The starting design is a 122-residue nanobody that sits against helices, strands and loops of its target, a putative exodeoxyribonuclease 8 PDDEXK-like domain-containing protein.

Target sequence: MSATWFKKFLACEAEALAELQGKWEPVMNSTALVVGNWLHSYFESEKAHAKFVDEHPEAISSQGPSKGHLKKDFKIAESMIEALSDDHDFNLLYQGDKEVIVTGEIGGYPWKGKIDCLNLKQGYFVDLKTTADIYKAYWNPETREKEPFVYAYNYPLQMAVYQELIKQQFGVDCKPYIVAVSKQDPPDKQAIDLPEYRLTNAMNQVLESQQHIQDAIKGEADPIQCGHCAYCRSTKKLESVVSADDLLID

Starting design: QVQLVESGGGSVQPGGSLRLSCVVSGYTPNVVSVGWFRQVPGKGLEWVSGINTADSSAYYADSVKGRFTISQDNAKNTVYLQMNSLKPEDTAMYYCAALSIDPDTGPISTYWGKGTQVTVSS

In silico complex, binder last:
């Protein structure tokens, strides 16, 4: 299990299971994924970045006046790299072992993760995140409140899982830091920490939810449907009539 | 309060060597790294080198790899930058900086020295 997959299952077990089984392809910006990994490989090492660039020729324009140059999304990625590389606080903070694979057992099941930058001797780790705008407010339909991107993407769960796996593998309690960089021009950037109760609550959510998720993966339970995601909409049948008064406004 | 005092700057001919010192004083338990930055007049700060205070792991900008060596002496609370094979392009004001992470208050804090001048000229 990984934090990324577990978050997919928490959002909708039916969609996540269908994706895991190859029965569903969620709408995904594959360029955004490659752009994010472009940054991670750059800050891993010069050698790692050169290899990553060689493996991704789609980053280079093959047609028109931009032929032989980086496509626009990757030029933005280069601006984000420059913004972090030129930042003296980032250069002082982003020190340690890069792209460290960690493994362990949470709630009786195997887990793994990859730590962007692990500083065991100082007791912290750093996770790089790209986002459209660091200060954009996201609507949370469950709480009916606005929240920052960190909570909207459930990064406390990812950080809590990594913290636990580091503790199991290395015996060290490490504090998580998120360094966010935006796709704005010029890029915005922020070092972010998380309140301890957010990490504790996220781990409790993992421990409480994992058994049903694992049972659904094994076919021993029906996967929970959120009823509102693209997968749930694609499988929906007209089975009942709902009053217009019961439809949500906003 | 973390305080940093640089020393060891001066004038040297191309190909020469200098050793910069940065004495880190005050409350230092939360200092996780110390780095050297340099500034040429009319330009921004350039990161040169950094050291992890816990294990002495050293990091370098590409422009100084193989020529500069960062080290520390914990008994003296001092970080050193040994600069060899100096070039005119290395002429700058050199600053040391310390990153502090307070586990109780959360935010990172950066403390700066006042700088020491390095001049490489024929």
């Amino acid at each position: 299990m990984s934090a990324t997959w577990f978050k997919k299952f928490l959002a909708c077990e039916a969609e996540a299971l269908a994706e895991l089984q190859g029965k569903w392809e969620p709408v995904m910006n594959s360029t955004a994924l490659v752009v994010g990994n472009w940054l991670h490989s750059y800050f891993e090492s010069e050698k790692a970045h050169a290899k990553f660039v060689d493996e991704h020729p789609e980053a280079i324009s093959s047609q028109g006046p931009s032929k032989g140059h980086l496509k626009k999304d990757f030029k933005i990625a280069e601006s984000m790299i420059e913004a972090l590389s030129d930042d003296h606080d980032f250069n002082l903070l982003y020190q340690g072992d890069k792209e460290v694979i960690v493994t362990g057992e949470i709630g009786g099941y195997p887990w793994k993760g990859k730590i962007d930058c692990l500083n065991l001797k100082q007791g912290y780790f750093v996770d790089l995140k790209t986002t459209a705008d660091i200060y954009k407010a996201y609507w949370n339909p469950e709480t009916r409140e606005k929240e920052p991107f960190v909570y909207a993407y459930n990064y406390p769960l990812q950080m809590a899982v990594y913290q636990e796996l580091i503790k199991q593998q290395f015996g060290v309690d490490c504090k998580p830091y998120i360094v966010a960089v935006s796709k704005q021009d010029p890029p915005d950037k922020q070092a972010i920490d998380l309140p301890e109760y957010r990490l504790t609550n996220a781990m409790n959510q993992v421990l409480e939810s994992q058994q049903h998720i694992q049972d659904a993966i094994k076919g021993e339970a029906d996967p929970i449907q959120c009823g509102h995601c693209a997968y749930c909409r694609s499988t929906k049948k007209l089975e009942s009539v709902v009053s217009a008064d019961d439809l949500l406004i906003d | 309060q973390v305080q940093l005092v640089e020393s060891g700057g001066g004038s040297v001919q191309p190909g020469g060597s200098l050793r910069l010192s940065c004495v880190v004083s005050g409350y230092t338990p939360n200092v996780v790294s110390v780095g050297w930055f340099r500034q040429v007049p009319g330009k921004g700060l350039e990161w040169v080198s950094g050291i992890n205070t816990a294990d002495s792991s050293a990091y370098y900008a590409d422009s100084v790899k193989g020529r500069f060596t960062i080290s520390q002496d914990n008994a003296k609370n001092t970080v050193y930058l040994q600069m060899n094979s100096l070039k005119p392009e290395d002429t700058a004001m050199y600053y040391c900086a310390a990153l502090s992470i307070d586990p109780d208050t959360g935010p990172i804090s950066t403390y700066w020295g006042k700088g020491t001048q390095v001049t490489v000229s024929s």

Numbering is sequential along each chain, not by an antibody scheme. The binder's framework residues Phe37, Trp47 and Trp112, with Ser33 of CDR1 and Leu99 and Thr110 of CDR3, cover the target's helical stretch from His88 to Leu93. Binder Val32 and CDR2 residues 52 to 55 gather around the target loop bearing Lys121 and Gln122, while binder Ile101 lies against the target's strand residues Tyr124 and Tyr177.

All structures and outcomes here come from computation, and none is measured in an experiment. Each round makes one or more swaps in the best design so far, called the reference.

## Round 1: Val34→Ile

The prediction is that Val34→Ile, in CDR1, leaves binding about unchanged. Valine only grazes the target's Leu92, and isoleucine does the same, so the extra carbon seems to find nothing new to rest against. The starting design remains the reference.

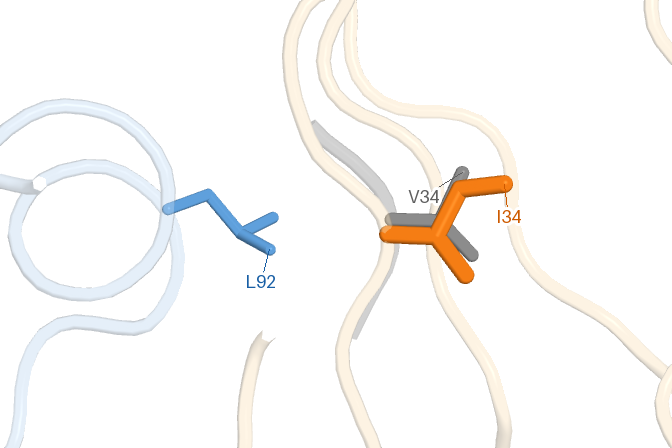
Val34→Ile beside target Leu92, with the old side chain in gray, the new one in orange and the target in blue. Here and below, any dashes link polar atoms that lie close in one sampled model; the discussion ignores those that don't recur across predictions.

## Round 2: Ile51→Trp

In terms of predicted binding, Ile51→Trp in CDR2 makes the binder far inferior to the reference. Isoleucine has only marginal contact with the target's Gln95, and the variant cannot be placed reliably, so its contacts are unknown. This position usually faces into a nanobody's fold, where a bulky indole could disturb the neighboring CDR2 residues. Ile51 stays.

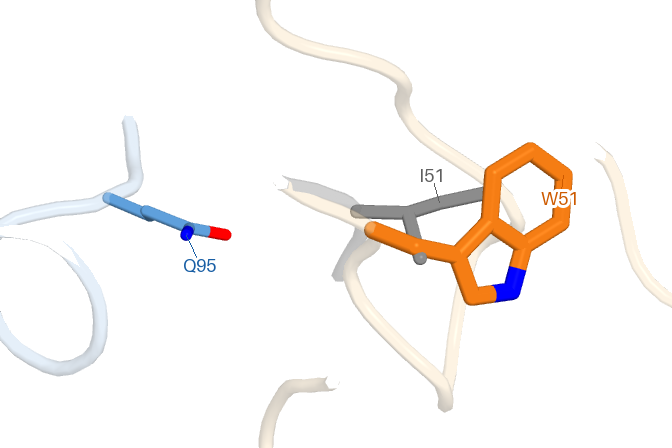
Ile51→Trp, shown with target Gln95.

## Round 3: Ala54→Ser

The binder bearing Ala54→Ser, in CDR2, is predicted to underperform the reference by a wide margin. Alanine's methyl group nestles against the target's Lys121 and Gln122, whereas the serine variant has no dependable binding geometry. A hydroxyl may be costly in a snug spot if it sheds water without finding a hydrogen-bond partner. The swap is dropped.

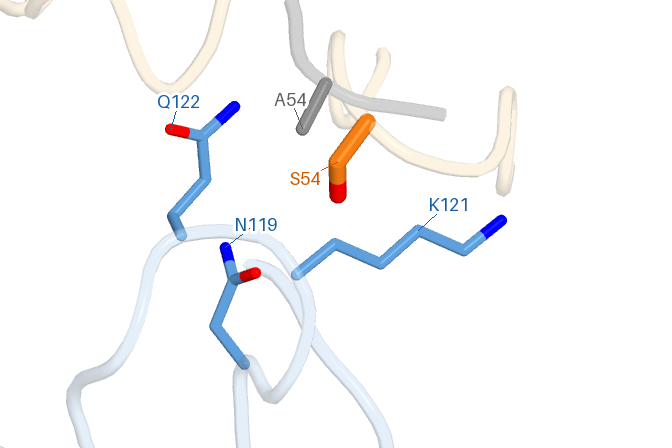
Ala54→Ser, shown with target Asn119, Lys121 and Gln122.

## Round 4: Val31→Leu and Ile51→Tyr

The expectation is that Val31→Leu in CDR1 and Ile51→Tyr in CDR2 together weaken binding greatly. The original residues only brush the target's Gln122 and Gln95, respectively, and how the variant sits is uncertain. Another aromatic ring at position 51 echoes round 2, but its effect cannot be separated from the leucine's. Neither swap is kept.

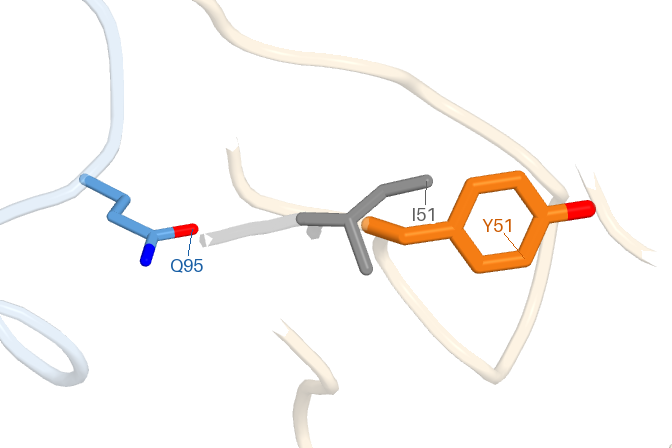
Ile51→Tyr, shown with target Gln95.

## Round 5: Val31→Ile and Asn52→Asp

In modelled binding, Val31→Ile in CDR1 with Asn52→Asp in CDR2 makes the binder superior to the reference. Ile31 skims the target's Gln122 just as valine does, and Asp52 preserves asparagine's hydrogen bonds to target Asn119 and Gln122. Elsewhere, the binder's framework Leu45 gains packing against target His88.

Aspartate has nearly the shape of asparagine, and its charge may make it a better acceptor for these amides, particularly with the target's Lys121 nearby. Neither swap is tested alone, however, so the credit belongs to the pair. Both enter the new reference.

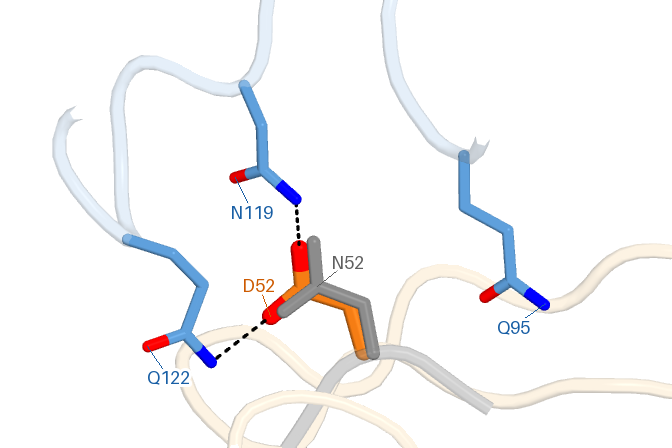
Asn52→Asp, shown with target Gln95, Asn119 and Gln122.

## Round 6: Thr53→Ala

The binder bearing Thr53→Ala, in CDR2, is predicted to underperform the reference. Threonine hydrogen-bonds to the target's Gln122, while alanine has no hydroxyl and hardly reaches that residue. The binder's neighboring Ala54 also loses its packing against Gln122, which suggests that the bond helps hold this turn against the target loop. Thr53 is retained.

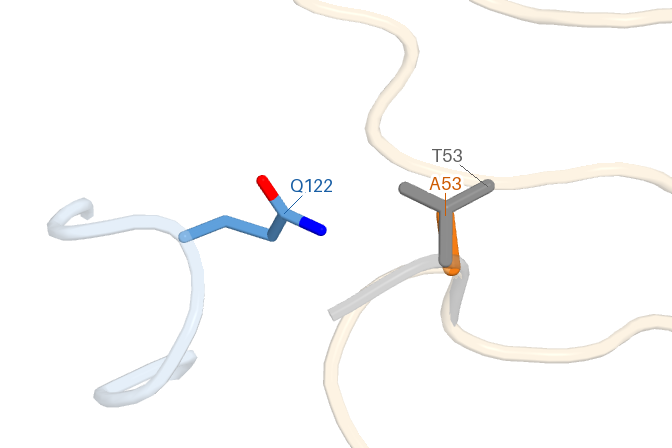
Thr53→Ala, shown with target Gln122.

## Round 7: Gly35→Glu, Ile51→Thr and Ala54→Ile

The prediction is that Gly35→Glu in CDR1, with Ile51→Thr and Ala54→Ile in CDR2, weakens binding sharply. In the reference, Gly35 and Ile51 lightly touch the target's Leu92 and Gln95, respectively, and Ala54 fits against its Lys121 and Gln122. The variant yields no trustworthy complex. A charge near leucine, reduced support for CDR2 or crowding at position 54 could each contribute. All three swaps are discarded.

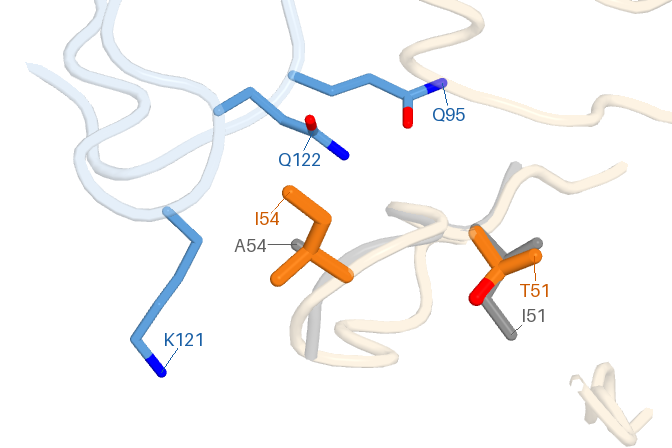
Ala54→Ile and Ile51→Thr, with the variant laid onto the earlier design's pose, beside target Gln95, Lys121 and Gln122.

## Round 8: Val32→Tyr, Asp52→Gln and Asp55→Glu

In computed binding, Val32→Tyr in CDR1, with Asp52→Gln and Asp55→Glu in CDR2, leaves the binder far inferior to the reference. Val32 rests against the target's Gln122 and hydrogen-bonds to it through the backbone. Asp52 bonds to target Asn119 and Gln122, and Asp55 lies against target Lys121, forming a salt bridge. Every replacement is larger and may overfill this close-fitting patch, though the variant's placement is too uncertain to show that. The reference stands.

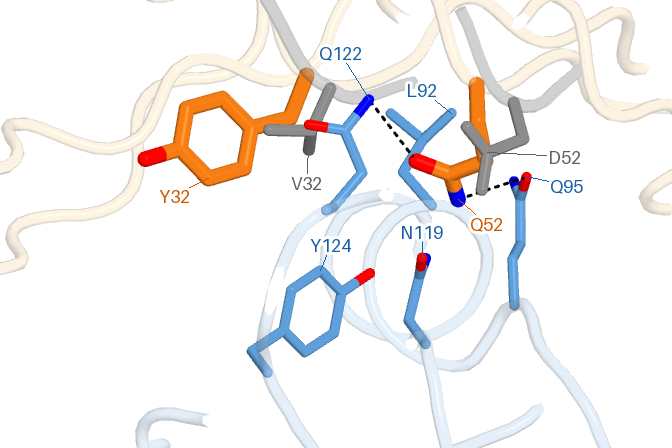
Asp52→Gln and Val32→Tyr, shown with target Leu92, Gln95, Asn119, Gln122 and Tyr124.

## Round 9: Thr53→Lys and Ala97→Leu

The binder bearing Thr53→Lys in CDR2 and Ala97→Leu in CDR3 is expected to fall far short of the reference. Thr53 supplies a hydrogen bond to the target's Gln122, and Ala97 just reaches its Leu92. The new contacts cannot be read reliably. Lysine removes the hydroxyl, as alanine does in round 6, and may bring positive charge near target Lys121, while leucine could crowd the base of CDR3. Neither is carried forward.

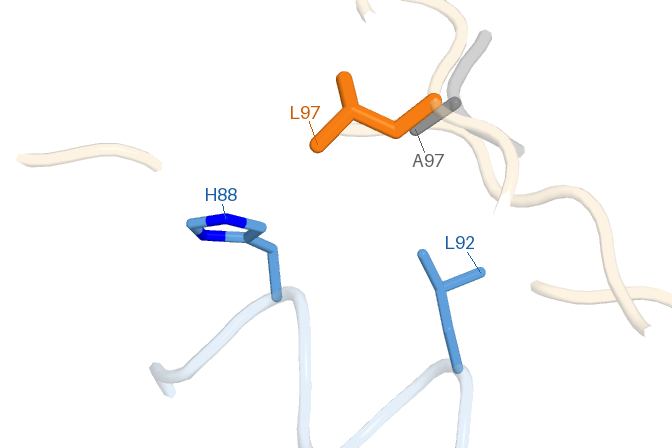
Ala97→Leu, shown with target His88 and Leu92.

## Round 10: Val32→Asn and Thr105→Arg

The expectation is that Val32→Asn in CDR1 and Thr105→Arg in CDR3 weaken binding severely. Val32 has its packing and backbone bond with the target's Gln122, whereas Thr105 only grazes target Asp193. Arginine might seem a natural partner for that aspartate, but no credible complex emerges to support a salt bridge. Losing the compact, nonpolar valine is a plausible cause here and in round 8, though neither round isolates it. Both swaps are dropped.

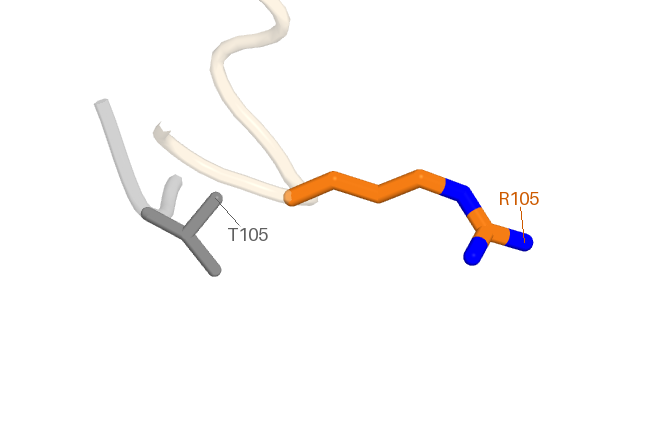
Thr105→Arg, with the variant laid onto the earlier design's pose and no target residue close enough to be drawn.

## Round 11: Ser33→Leu, Ile51→Thr and Asp55→Ser

In predicted binding, Ser33→Leu in CDR1, with Ile51→Thr and Asp55→Ser in CDR2, makes the binder much worse than the reference. Ser33 hydrogen-bonds to the target's Gln95 and the backbone of its Leu92, Ile51 brushes that same glutamine, and Asp55 pairs with target Lys121. The variant's position is unresolved, but leucine has no hydroxyl and serine no charge, so lost polar contacts are a reasonable explanation. None of the swaps is kept.

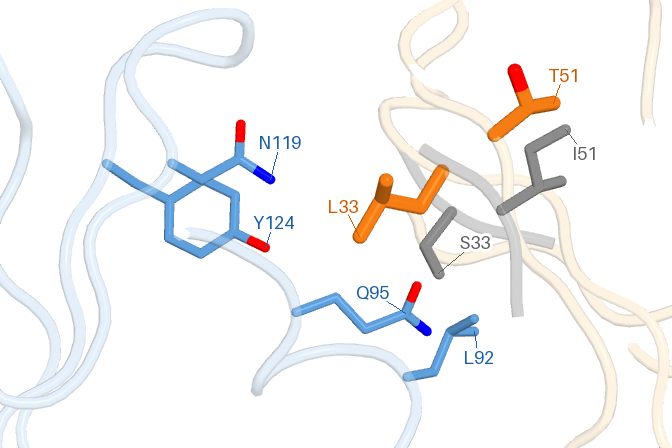
Ser33→Leu and Ile51→Thr, shown with target Leu92, Gln95, Asn119 and Tyr124.

## Round 12: Tyr59→His

The binder bearing Tyr59→His, in CDR2, is predicted to outperform the reference. Tyrosine lies against the target's Gln95 and hydrogen-bonds to the backbone of its Gly96. The smaller histidine keeps only a glancing contact with Gln95. The contacts therefore do not explain the gain, although it belongs to this swap alone. His59 joins the reference.

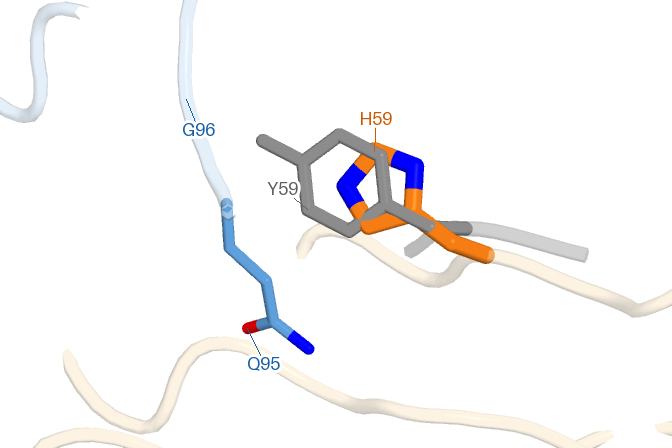
Tyr59→His, shown with target Gln95 and Gly96.

## Round 13: Ile101→Phe and Gly106→Tyr

The prediction is that Ile101→Phe and Gly106→Tyr, both in CDR3, weaken binding greatly. Ile101 fits against the target's Tyr124 and Tyr177, and the backbone of Gly106 hydrogen-bonds to the latter. The variant finds no convincing seat on the target. The added rings may be too bulky for this surface, or the loop may need glycine's backbone freedom. The reference is unchanged.

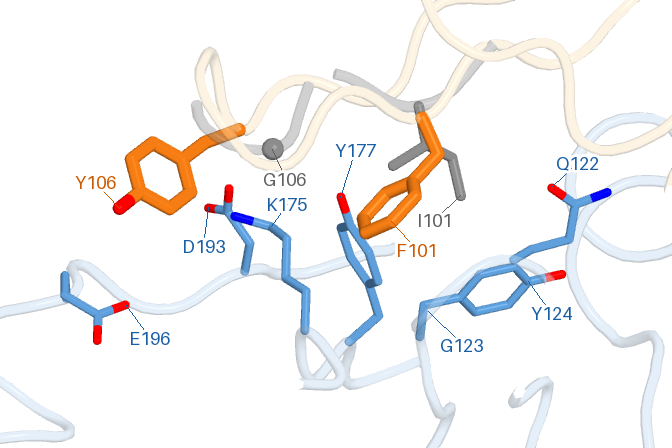
Ile101→Phe and Gly106→Tyr, shown with target residues including Tyr124, Lys175, Tyr177 and Asp193.

## Round 14: Ser57→Ala, Asp104→Thr and Pro107→Gly

In modelled binding, Ser57→Ala in CDR2, with Asp104→Thr and Pro107→Gly in CDR3, makes the binder superior to the reference. None of these positions contacts the target consistently before or after, and the binder's Phe37 loses packing against target Asn91, so the contacts leave the gain unexplained. A change in CDR3's flexibility or charge might help, but no single swap can be credited. All three are carried forward.

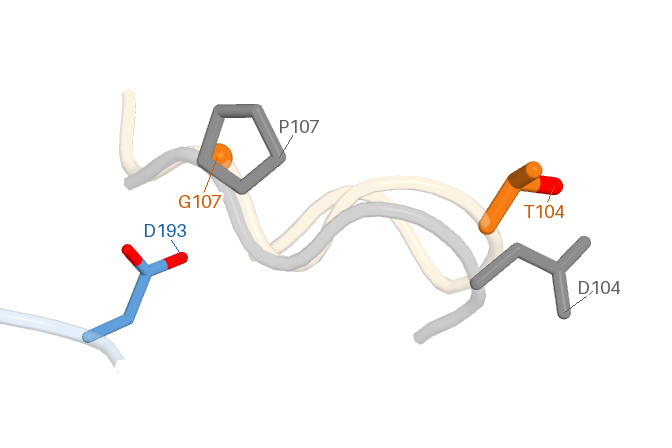
Pro107→Gly and Asp104→Thr, shown with target Asp193.

## The resulting design

The best design overall comes from round 14: QVQLVESGGGSVQPGGSLRLSCVVSGYTPNIVSVGWFRQVPGKGLEWVSGIDTADSAAHYADSVKGRFTISQDNAKNTVYLQMNSLKPEDTAMYYCAALSIDPTTGGISTYWGKGTQVTVSS

It carries Val31→Ile, Asn52→Asp, Ser57→Ala, Tyr59→His, Asp104→Thr and Pro107→Gly. It is predicted to bind far better than the starting design, and its interface is modelled with confidence.

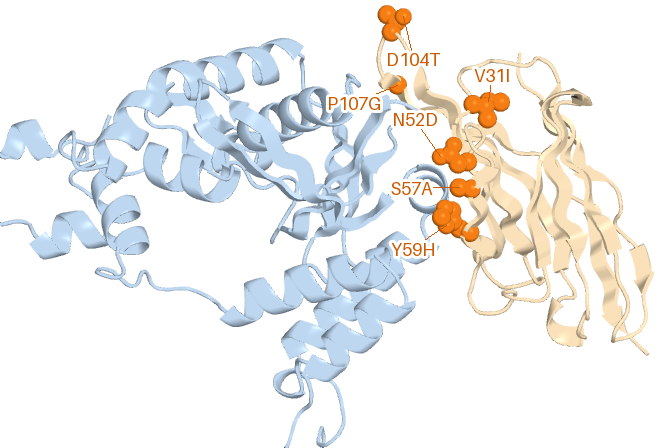
The whole final complex, with the target in pale blue, the binder in pale orange and the side chains that differ from the start as orange spheres.

## What this target wants

Around the target's Asn119, Lys121 and Gln122, the predictions favor compact binder side chains: valine at 32, a short hydrogen-bond acceptor such as aspartate at 52, threonine's hydroxyl at 53, alanine's methyl at 54 and aspartate's negative charge at 55. The evidence is most direct for Thr53 and Ala54, each changed alone.

Over the target's helical stretch, the favored design keeps a nonpolar surface made of Phe37, Leu45, Trp47, Leu99 and Trp112, with hydrogen bonds from Ser33 and Thr110. Its aliphatic Ile101 and Ile108 and the backbone of Gly106 meet target Tyr177. Most of these positions are never varied, so their importance is inferred from contacts.

The predictions prefer histidine to tyrosine at binder position 59 and favor leaving Ile51 in place, despite its minimal contact. They disfavor combinations that add bulk at close-fitting positions or strip away polar partners. The gains come with swaps that preserve the hydrogen bonds around the target's Gln122.